Recognition of an ArsR family regulator by a minibinder

The target is an ArsR family transcriptional regulator from Halobacteria, possibly a single domain of it. Its site combines an N-terminal loop, a hydrophobic patch and a helix bearing positive charges.

Target sequence: MRKSASWMVLWDDRLLEIARREGHISPKTAEDSGYVHITNAQISRRLSKLADHGLLRRLPNGVYTITAEGEKYLDGELNAEELHDESENGDKAQA

Starting binder, 89 residues: SSPKQRELLSLANSTLDDLANAGKIPAIGRDIMKLEFYLGADDPRRYHQLRNLMEDLRFDVPETSPIAKKIDEAIALIDELIKEDEENQ

The two are predicted to dock like this:
Amino acid sequence: MRKSASWMVLWDDRLLEIARREGHISPKTAEDSGYVHITNAQISRRLSKLADHGLLRRLPNGVYTITAEGEKYLDGELNAEELHDESENGDKAQA
Amino acid sequence: SSPKQRELLSLANSTLDDLANAGKIPAIGRDIMKLEFYLGADDPRRYHQLRNLMEDLRFDVPETSPIAKKIDEAIALIDELIKEDEENQ
Repeated sequence: MRKSASWMVLWDDRLLEIARREGHISPKTAEDSGYVHITNAQISRRLSKLADHGLLRRLPNGVYTITAEGEKYLDGELNAEELHDESENGDKAQA
Repeated sequence: SSPKQRELLSLANSTLDDLANAGKIPAIGRDIMKLEFYLGADDPRRYHQLRNLMEDLRFDVPETSPIAKKIDEAIALIDELIKEDEENQ
């Protein structure tokens, strides 16, 4: 069973599943999949948040790949609540 | 369900309809999110996810839109429910 975090929404699992199945994901490919029924801008923000928590890795041009942590989350082998968000990691790592 | 939980569900449904009618979400996404609110409005474990859904939608709505006020009201209701649940634990 997957162990979601309090910051996640229902679309996040679908985004991660597409990324694993296709090897990559972008707002356009997620929108075109027929499984993610929010706007391109909304998808873009969700992908960024998943990357901030280490479930996706950013590539150029709004493309993402799934991380080892993202794969473990989908397999129920990781508690997503234990991941650090970018607000904490980004602020502290940048400083 | 409590009166505040029923108020949240009513407001969320109305807000999601307004968003779909304004072209801010697809109709299918509206219906899926309505179901999420129906299932989650009386389940404290889901309040944060409901809040996150509304917060994400807020970015796509101009500050001058009456929809923005409704989203802010929904978030405020959810924050009150979170606080009430924390006080009852």

All structures and binding outcomes here are predicted by computation, and none has been measured.

At the start, the binder's second helix lies against target Leu10, Trp11 and His37, while its third runs from target Ser6 to Gln42, Arg45 and Arg46. Every swap is made in the binder, on the running best, and is carried forward only if the mutant ranks better.

The first mutant combines p.Asn13Asp, p.Leu16Phe, p.Pro26Tyr and p.Leu53Ile. Loop residue Pro26 touches target His37 and Ile38, third-helix Leu53 touches target Val9 and Leu10, and the other two lack steady contacts. It ranks far worse. Tyr26 adds a hydrogen bond to target Glu31, but Ile53 loses Val9, which may account for part of the decline.

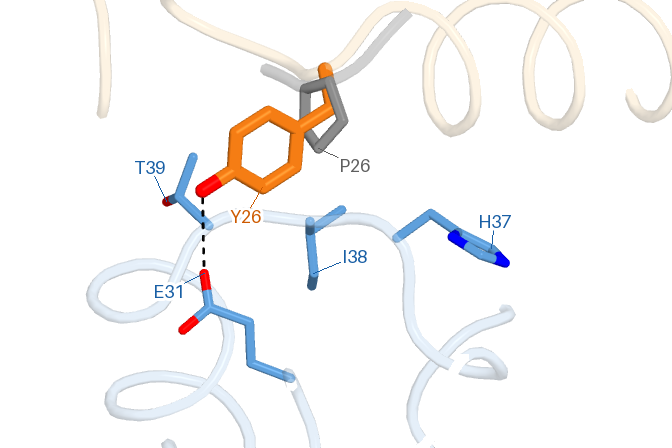
The p.Pro26Tyr swap near target Glu31, His37 and Ile38, with the old side chain gray, the new one orange and target residues blue. Each close-up shows one of several predicted models, with close polar atoms joined by dashes; a bond that most other predictions lack is treated as absent in the text.

In the second helix, p.Ile28Gln replaces a side chain resting on target His37. The mutant is superior by the score and becomes the running best. Gln28 keeps that contact and adds a hydrogen bond, suggesting that an amide suits the polar histidine better than a hydrocarbon does.

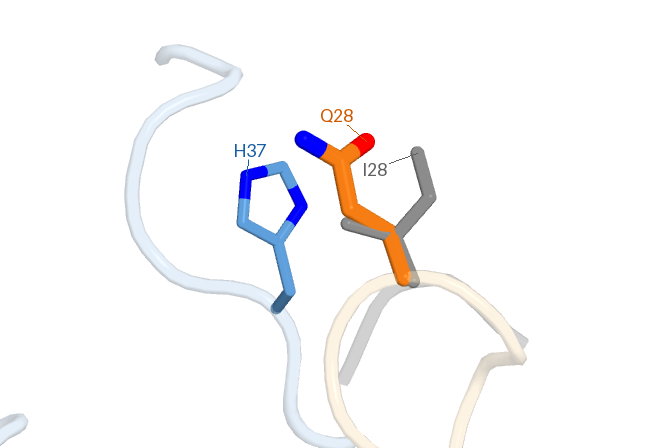
The p.Ile28Gln swap beside target His37.

Next come p.Gly29Gln, p.Met33Tyr, p.Leu53Ile and p.Ala68Tyr. Gly29 grazes target Trp11 and His37, Met33 lies on Trp11, Leu53 covers Val9 and Leu10, and Ala68 has no steady partner. The combination ranks far worse, with no reliable binding geometry. Larger residues at 29 and 33 may crowd the target's tryptophan.

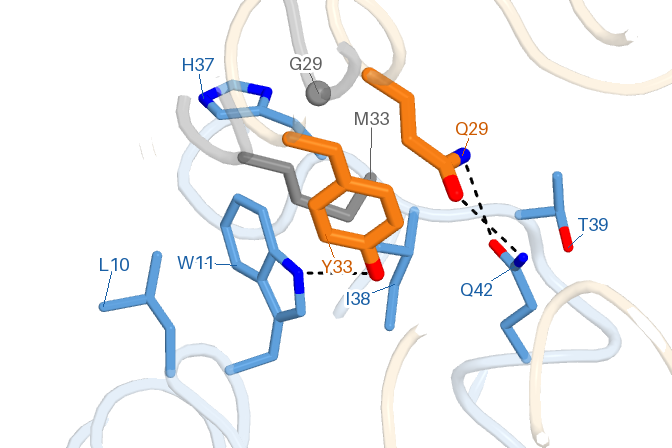
Swaps p.Met33Tyr and p.Gly29Gln near target Trp11 and His37.

Another mutant joins p.Gly29Asn to three third-helix swaps, p.Asp56Asn, p.Leu57Arg and p.Asp60Ala. Asp56 and Asp60 form salt bridges with target Arg46 and Arg45, respectively, while Leu57 brushes target Gln42. It is far inferior by the score and cannot be placed with confidence. Removing two acids and adding a positive charge probably suits this basic surface poorly.

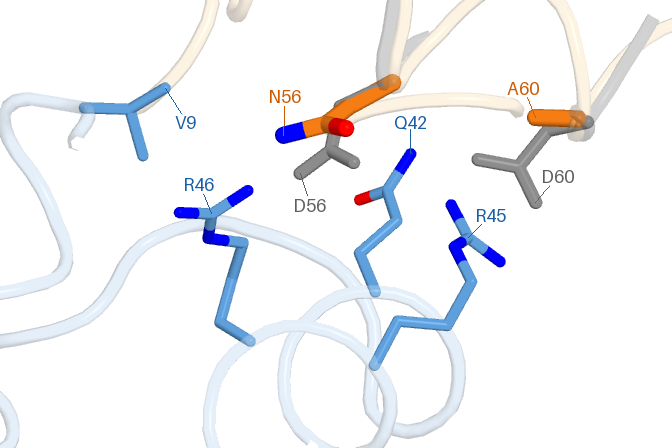
Swaps p.Asp56Asn and p.Asp60Ala, overlaid on the earlier pose, near target Gln42, Arg45 and Arg46.

Made alone, p.Leu53Ile reshapes the side chain touching target Val9 and Leu10. This mutant ranks worse. Ile53 retains only Leu10, and binder Gln49 loses its hydrogen bond to target Ser4. Since the two isomers are similarly hydrophobic, shape seems to matter here.

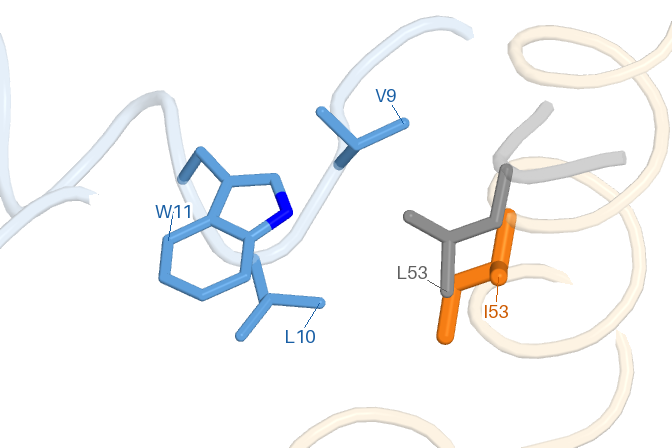
The p.Leu53Ile swap beside target Val9, Leu10 and Trp11.

Among p.Ser14Glu, p.Phe59Asp, p.Ser65Asp and p.Ala68Ser, only the swap at 59 alters a contact, a light touch on target Arg45. The set ranks far worse. Asp59 forms a salt bridge with that arginine, but the backbone of binder Lys24 loses its hydrogen bond to target Gln42. An extra ion pair evidently need not improve the whole interface.

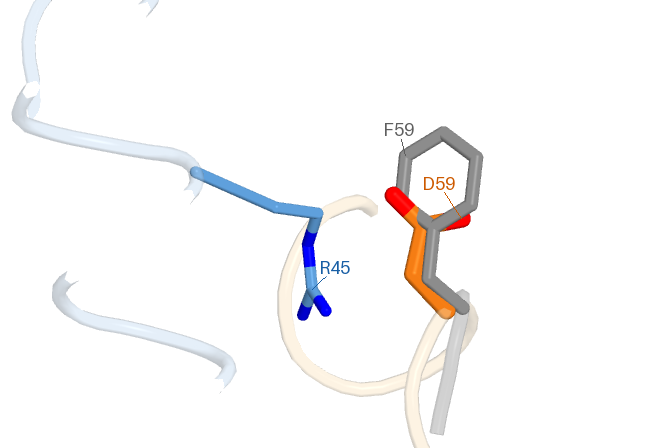
The p.Phe59Asp swap beside target Arg45.

The next mutant carries p.Ile25Glu, p.Asn52Asp, p.Phe59Val and p.Asp60Ser. Asn52 hydrogen-bonds to the target backbone at Ser6, Trp7 and Met8. Asp60 engages target Gln42 and Arg45, which Ile25 and Phe59 respectively graze. By the score it is far inferior, and its placement is uncertain. Aspartate cannot donate hydrogen bonds as asparagine does, and serine cannot form a salt bridge, so either loss could contribute.

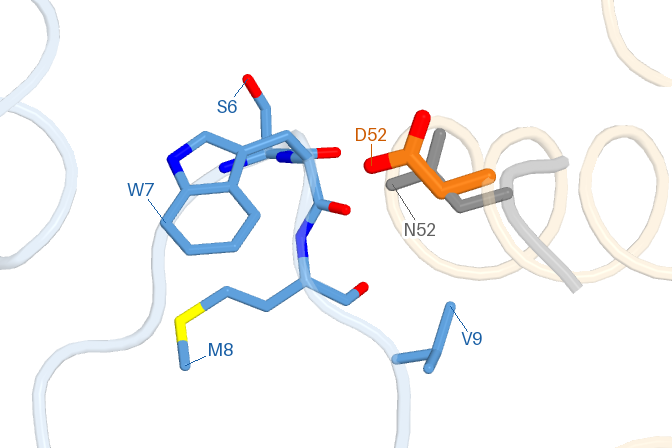
The p.Asn52Asp swap, overlaid on the earlier pose, near target Ser6, Trp7 and Met8.

With p.Leu39Asn, a second-helix residue lacking steady target contact turns polar. The mutant ranks better, and Asn39 is kept. It makes no steady contact either, and binder Asp60 loses some packing against target Gln42, so the contacts do not explain the gain.

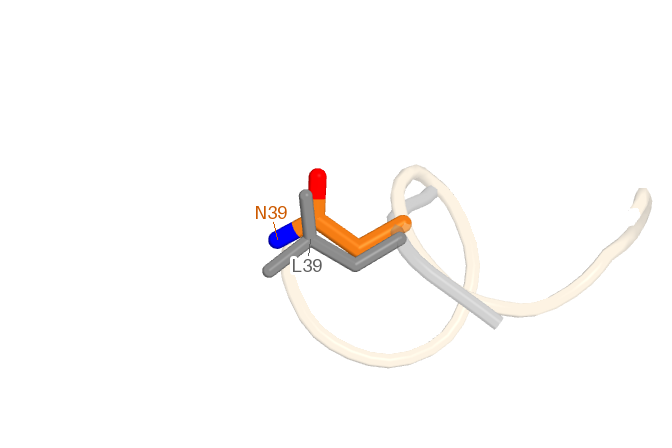
The p.Leu39Asn swap, with no target residue close enough to draw.

The pair p.Met33Phe and p.Asp60Glu alters the methionine on target Trp11 and the aspartate bonded to target Gln42 and Arg45. The result ranks far worse and yields no dependable pose. Although hydrophobicity and charge are conserved, the rigid ring or the longer acid may fit poorly.

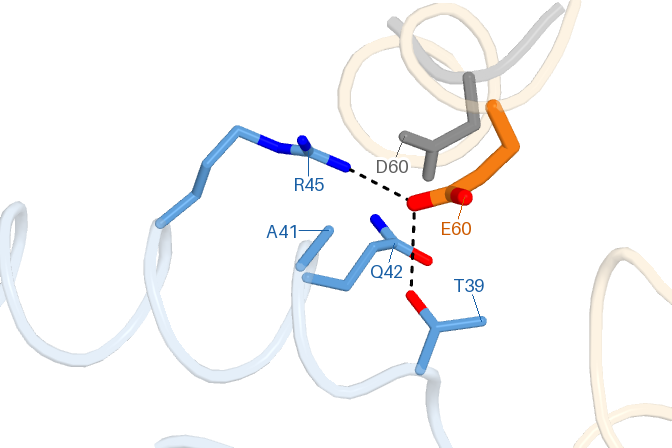
The p.Asp60Glu swap near target Gln42 and Arg45.

In p.Glu36Ile, the residue replaced lies on the second helix against target Leu10. This mutant is far inferior by the score. Ile36 scarcely reaches Leu10, and a new salt bridge from binder Asp56 to target Arg45 does not compensate. Reach may matter more than hydrophobicity at this position.

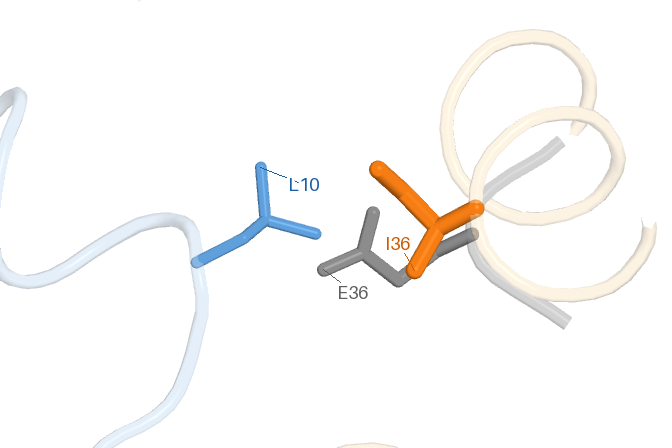
The p.Glu36Ile swap beside target Leu10.

Swaps p.Asp42Ser and p.His48Tyr change a loop residue without steady contacts and a third-helix residue touching target Ser6. Together they rank better, and both enter the running best. Tyr48 still touches Ser6 and Ser42 gains no partner, leaving the cause unclear.

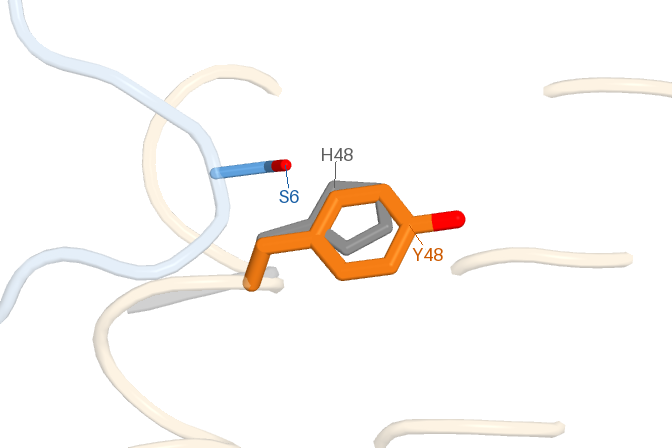
The p.His48Tyr swap beside target Ser6.

The swap p.Leu53Ala trims the side chain on target Val9 and Leu10 to a methyl group. It ranks far worse. Ala53 only grazes Val9, and binder Asn52 also loses its contact with that valine. The leucine probably fills space that alanine leaves empty.

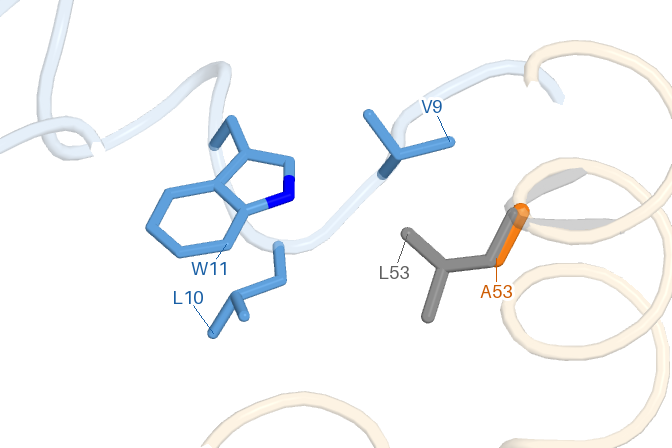
The p.Leu53Ala swap beside target Val9, Leu10 and Trp11.

On the first helix, p.Asn13Phe replaces a residue with no steady target partner. The mutant ranks about the same and is not kept. Phe13 also finds no partner, which probably explains the indifference.

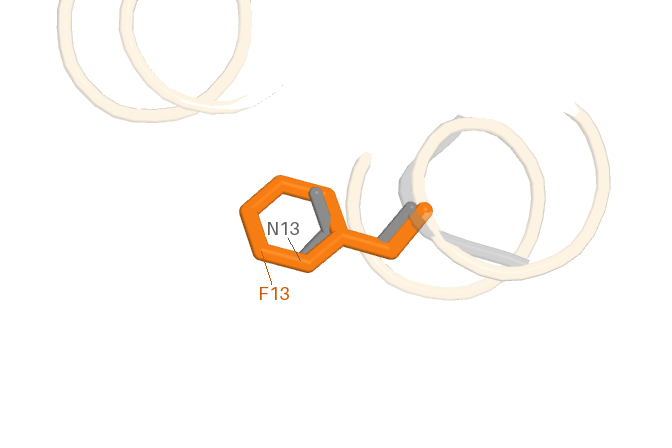
The p.Asn13Phe swap, with no target residue close enough to draw.

A further mutant combines p.Lys24Glu, p.Gly29Ala, p.Glu36Gly and p.Leu53Tyr. The Lys24 backbone bonds to target Gln42, Gly29 skims Trp11 and His37, and Glu36 and Leu53 share target Leu10. It is far inferior by the score, with no trustworthy pose. Lost packing at 36 or crowding at 29 and 53 could be responsible.

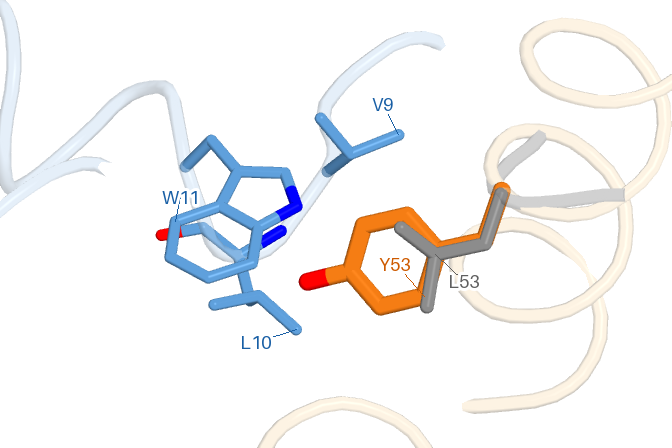
The p.Leu53Tyr swap, overlaid on the earlier pose, near target Val9, Leu10 and Trp11.

Aromatic rings arrive with p.Pro26Tyr and p.Ile32Phe. Pro26 meets target His37 and Ile38, while second-helix Ile32 spans target Leu10, Trp11 and His37. The pair ranks far worse. Tyr26 again bonds to target Glu31, Phe32 exchanges Leu10 for target Arg14, and binder Gln49 gains target Ser6, but binder Lys24 loses its bond to Gln42. The added bulk may shift how the binder sits.

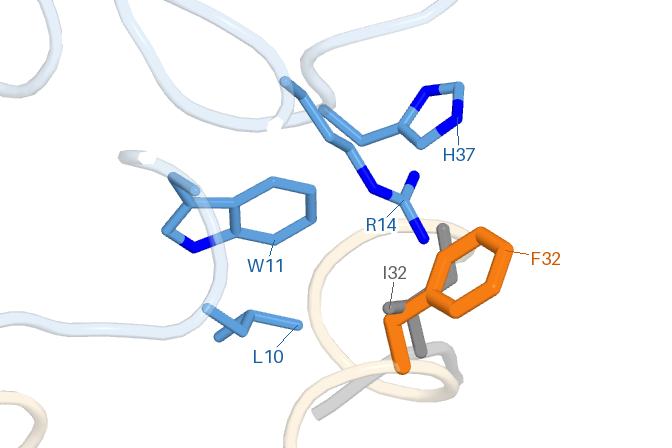
The p.Ile32Phe swap among target Leu10, Trp11, Arg14 and His37.

Swaps p.Tyr48Gln and p.Leu53Asp alter the contact with target Ser6 and those with Val9 and Leu10. The mutant is inferior by the score. Gln48 keeps Ser6, while Asp53 trades its packing for a hydrogen bond to the Leu10 backbone. Binder Gln49 now touches Val9, but hydrogen bonds to target Ser4, Trp7 and Gln42 disappear. The new bond may only partly offset these losses.

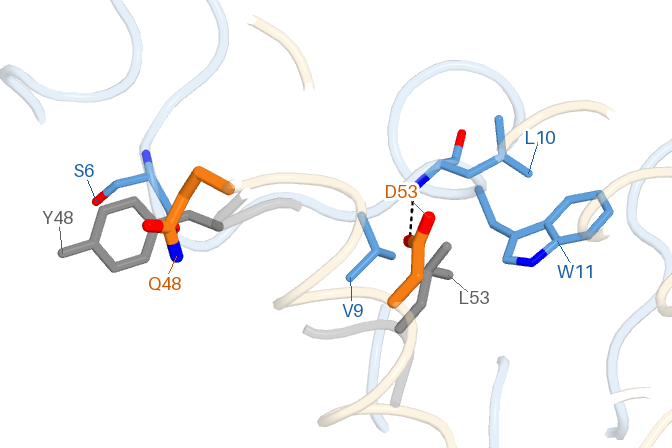
Swaps p.Leu53Asp and p.Tyr48Gln near target Ser6, Val9 and Leu10.

Next are p.Gly29Leu, p.Ile32Tyr, p.Gln49Tyr and p.Leu53Met. Gly29 and Ile32 face target Trp11 and His37, Gln49 hydrogen-bonds to target Ser4 and the Ala5 backbone, and Leu53 rests on Val9 and Leu10. This set ranks far worse, and no convincing complex emerges. Overfilling the interface is plausible, though no single swap can be blamed.

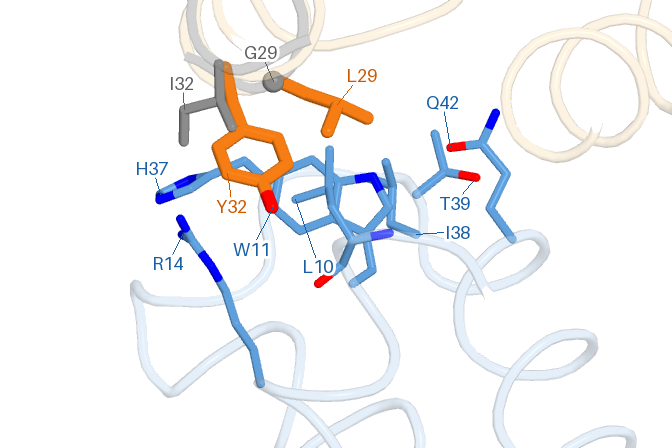
Swaps p.Ile32Tyr and p.Gly29Leu, overlaid on the earlier pose, near target Leu10, Trp11 and His37.

Another mutant brings together p.Ser14Glu, p.Glu36Arg, p.Arg45Trp and the reversion p.Tyr48His. Glu36 touches target Leu10 and Tyr48 touches target Ser6, while the binder's Ser14 and its own Arg45, in a loop, lack steady contacts. It is superior by the score, and all four swaps are kept. Arg36 and His48 preserve the earlier contacts, and Glu14 makes none. Trp45 hydrogen-bonds to the backbone of target Ser4 and lies against Ala5, Ser6 and Glu81. Its indole, both a broad surface and a hydrogen-bond donor, may help by extending the interface, but no mutant isolates its effect.

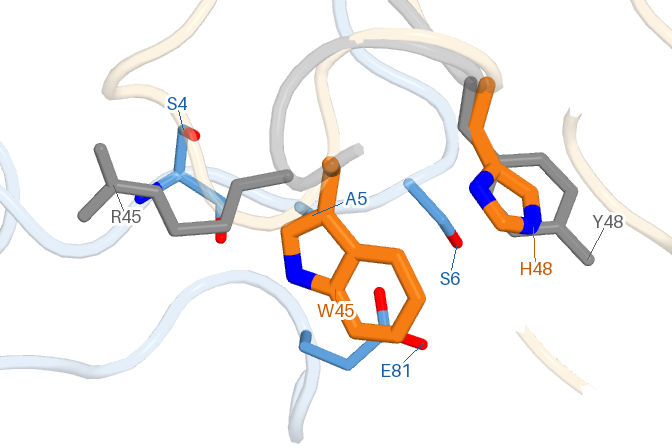
Swaps p.Arg45Trp and p.Tyr48His near target Ser4, Ala5, Ser6 and Glu81.

This mutant is the overall best. It ranks far better than the start, has a confidently predicted interface, and carries p.Ser14Glu, p.Ile28Gln, p.Glu36Arg, p.Leu39Asn, p.Asp42Ser and p.Arg45Trp.

Final binder: SSPKQRELLSLANETLDDLANAGKIPAQGRDIMKLRFYNGASDPWRYHQLRNLMEDLRFDVPETSPIAKKIDEAIALIDELIKEDEENQ

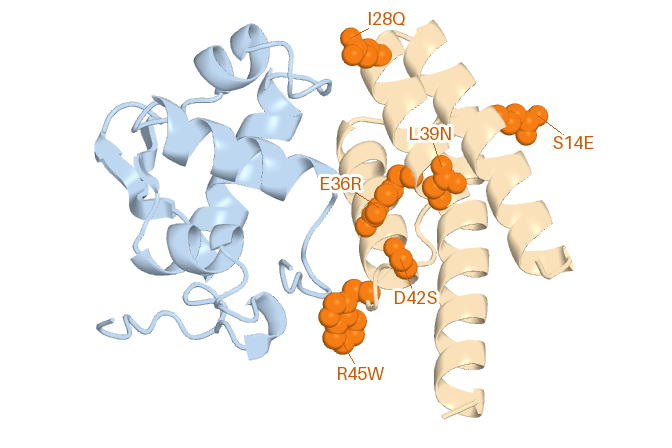
The final complex, with the target pale blue, the binder pale orange and side chains that differ from the start as orange spheres.

Against this target, the predictions favor a closely fitted hydrophobic center, with binder Leu53, Ile32 and Met33 covering target Val9, Leu10 and Trp11. Beside it they favor a long side chain at binder position 36, of either charge, and glutamine at 28 for target His37. The target's N-terminal loop is met by the amides of binder Gln49 and Asn52, with histidine or tyrosine at 48 and, in the best design, tryptophan at 45. Binder Asp56 and Asp60 pair with target Arg46 and Arg45, while Asp60 and the Lys24 backbone hold target Gln42.

The predictions most clearly disfavor shrinking or reshaping binder Leu53 and placing isoleucine at 36. Less certainly, since those swaps come in groups, they disfavor enlarging binder Gly29, putting aromatic rings at 26, 32 or 33, and disturbing Asn52 or the two aspartates. An added hydrogen bond or salt bridge is most promising when the existing fit survives it.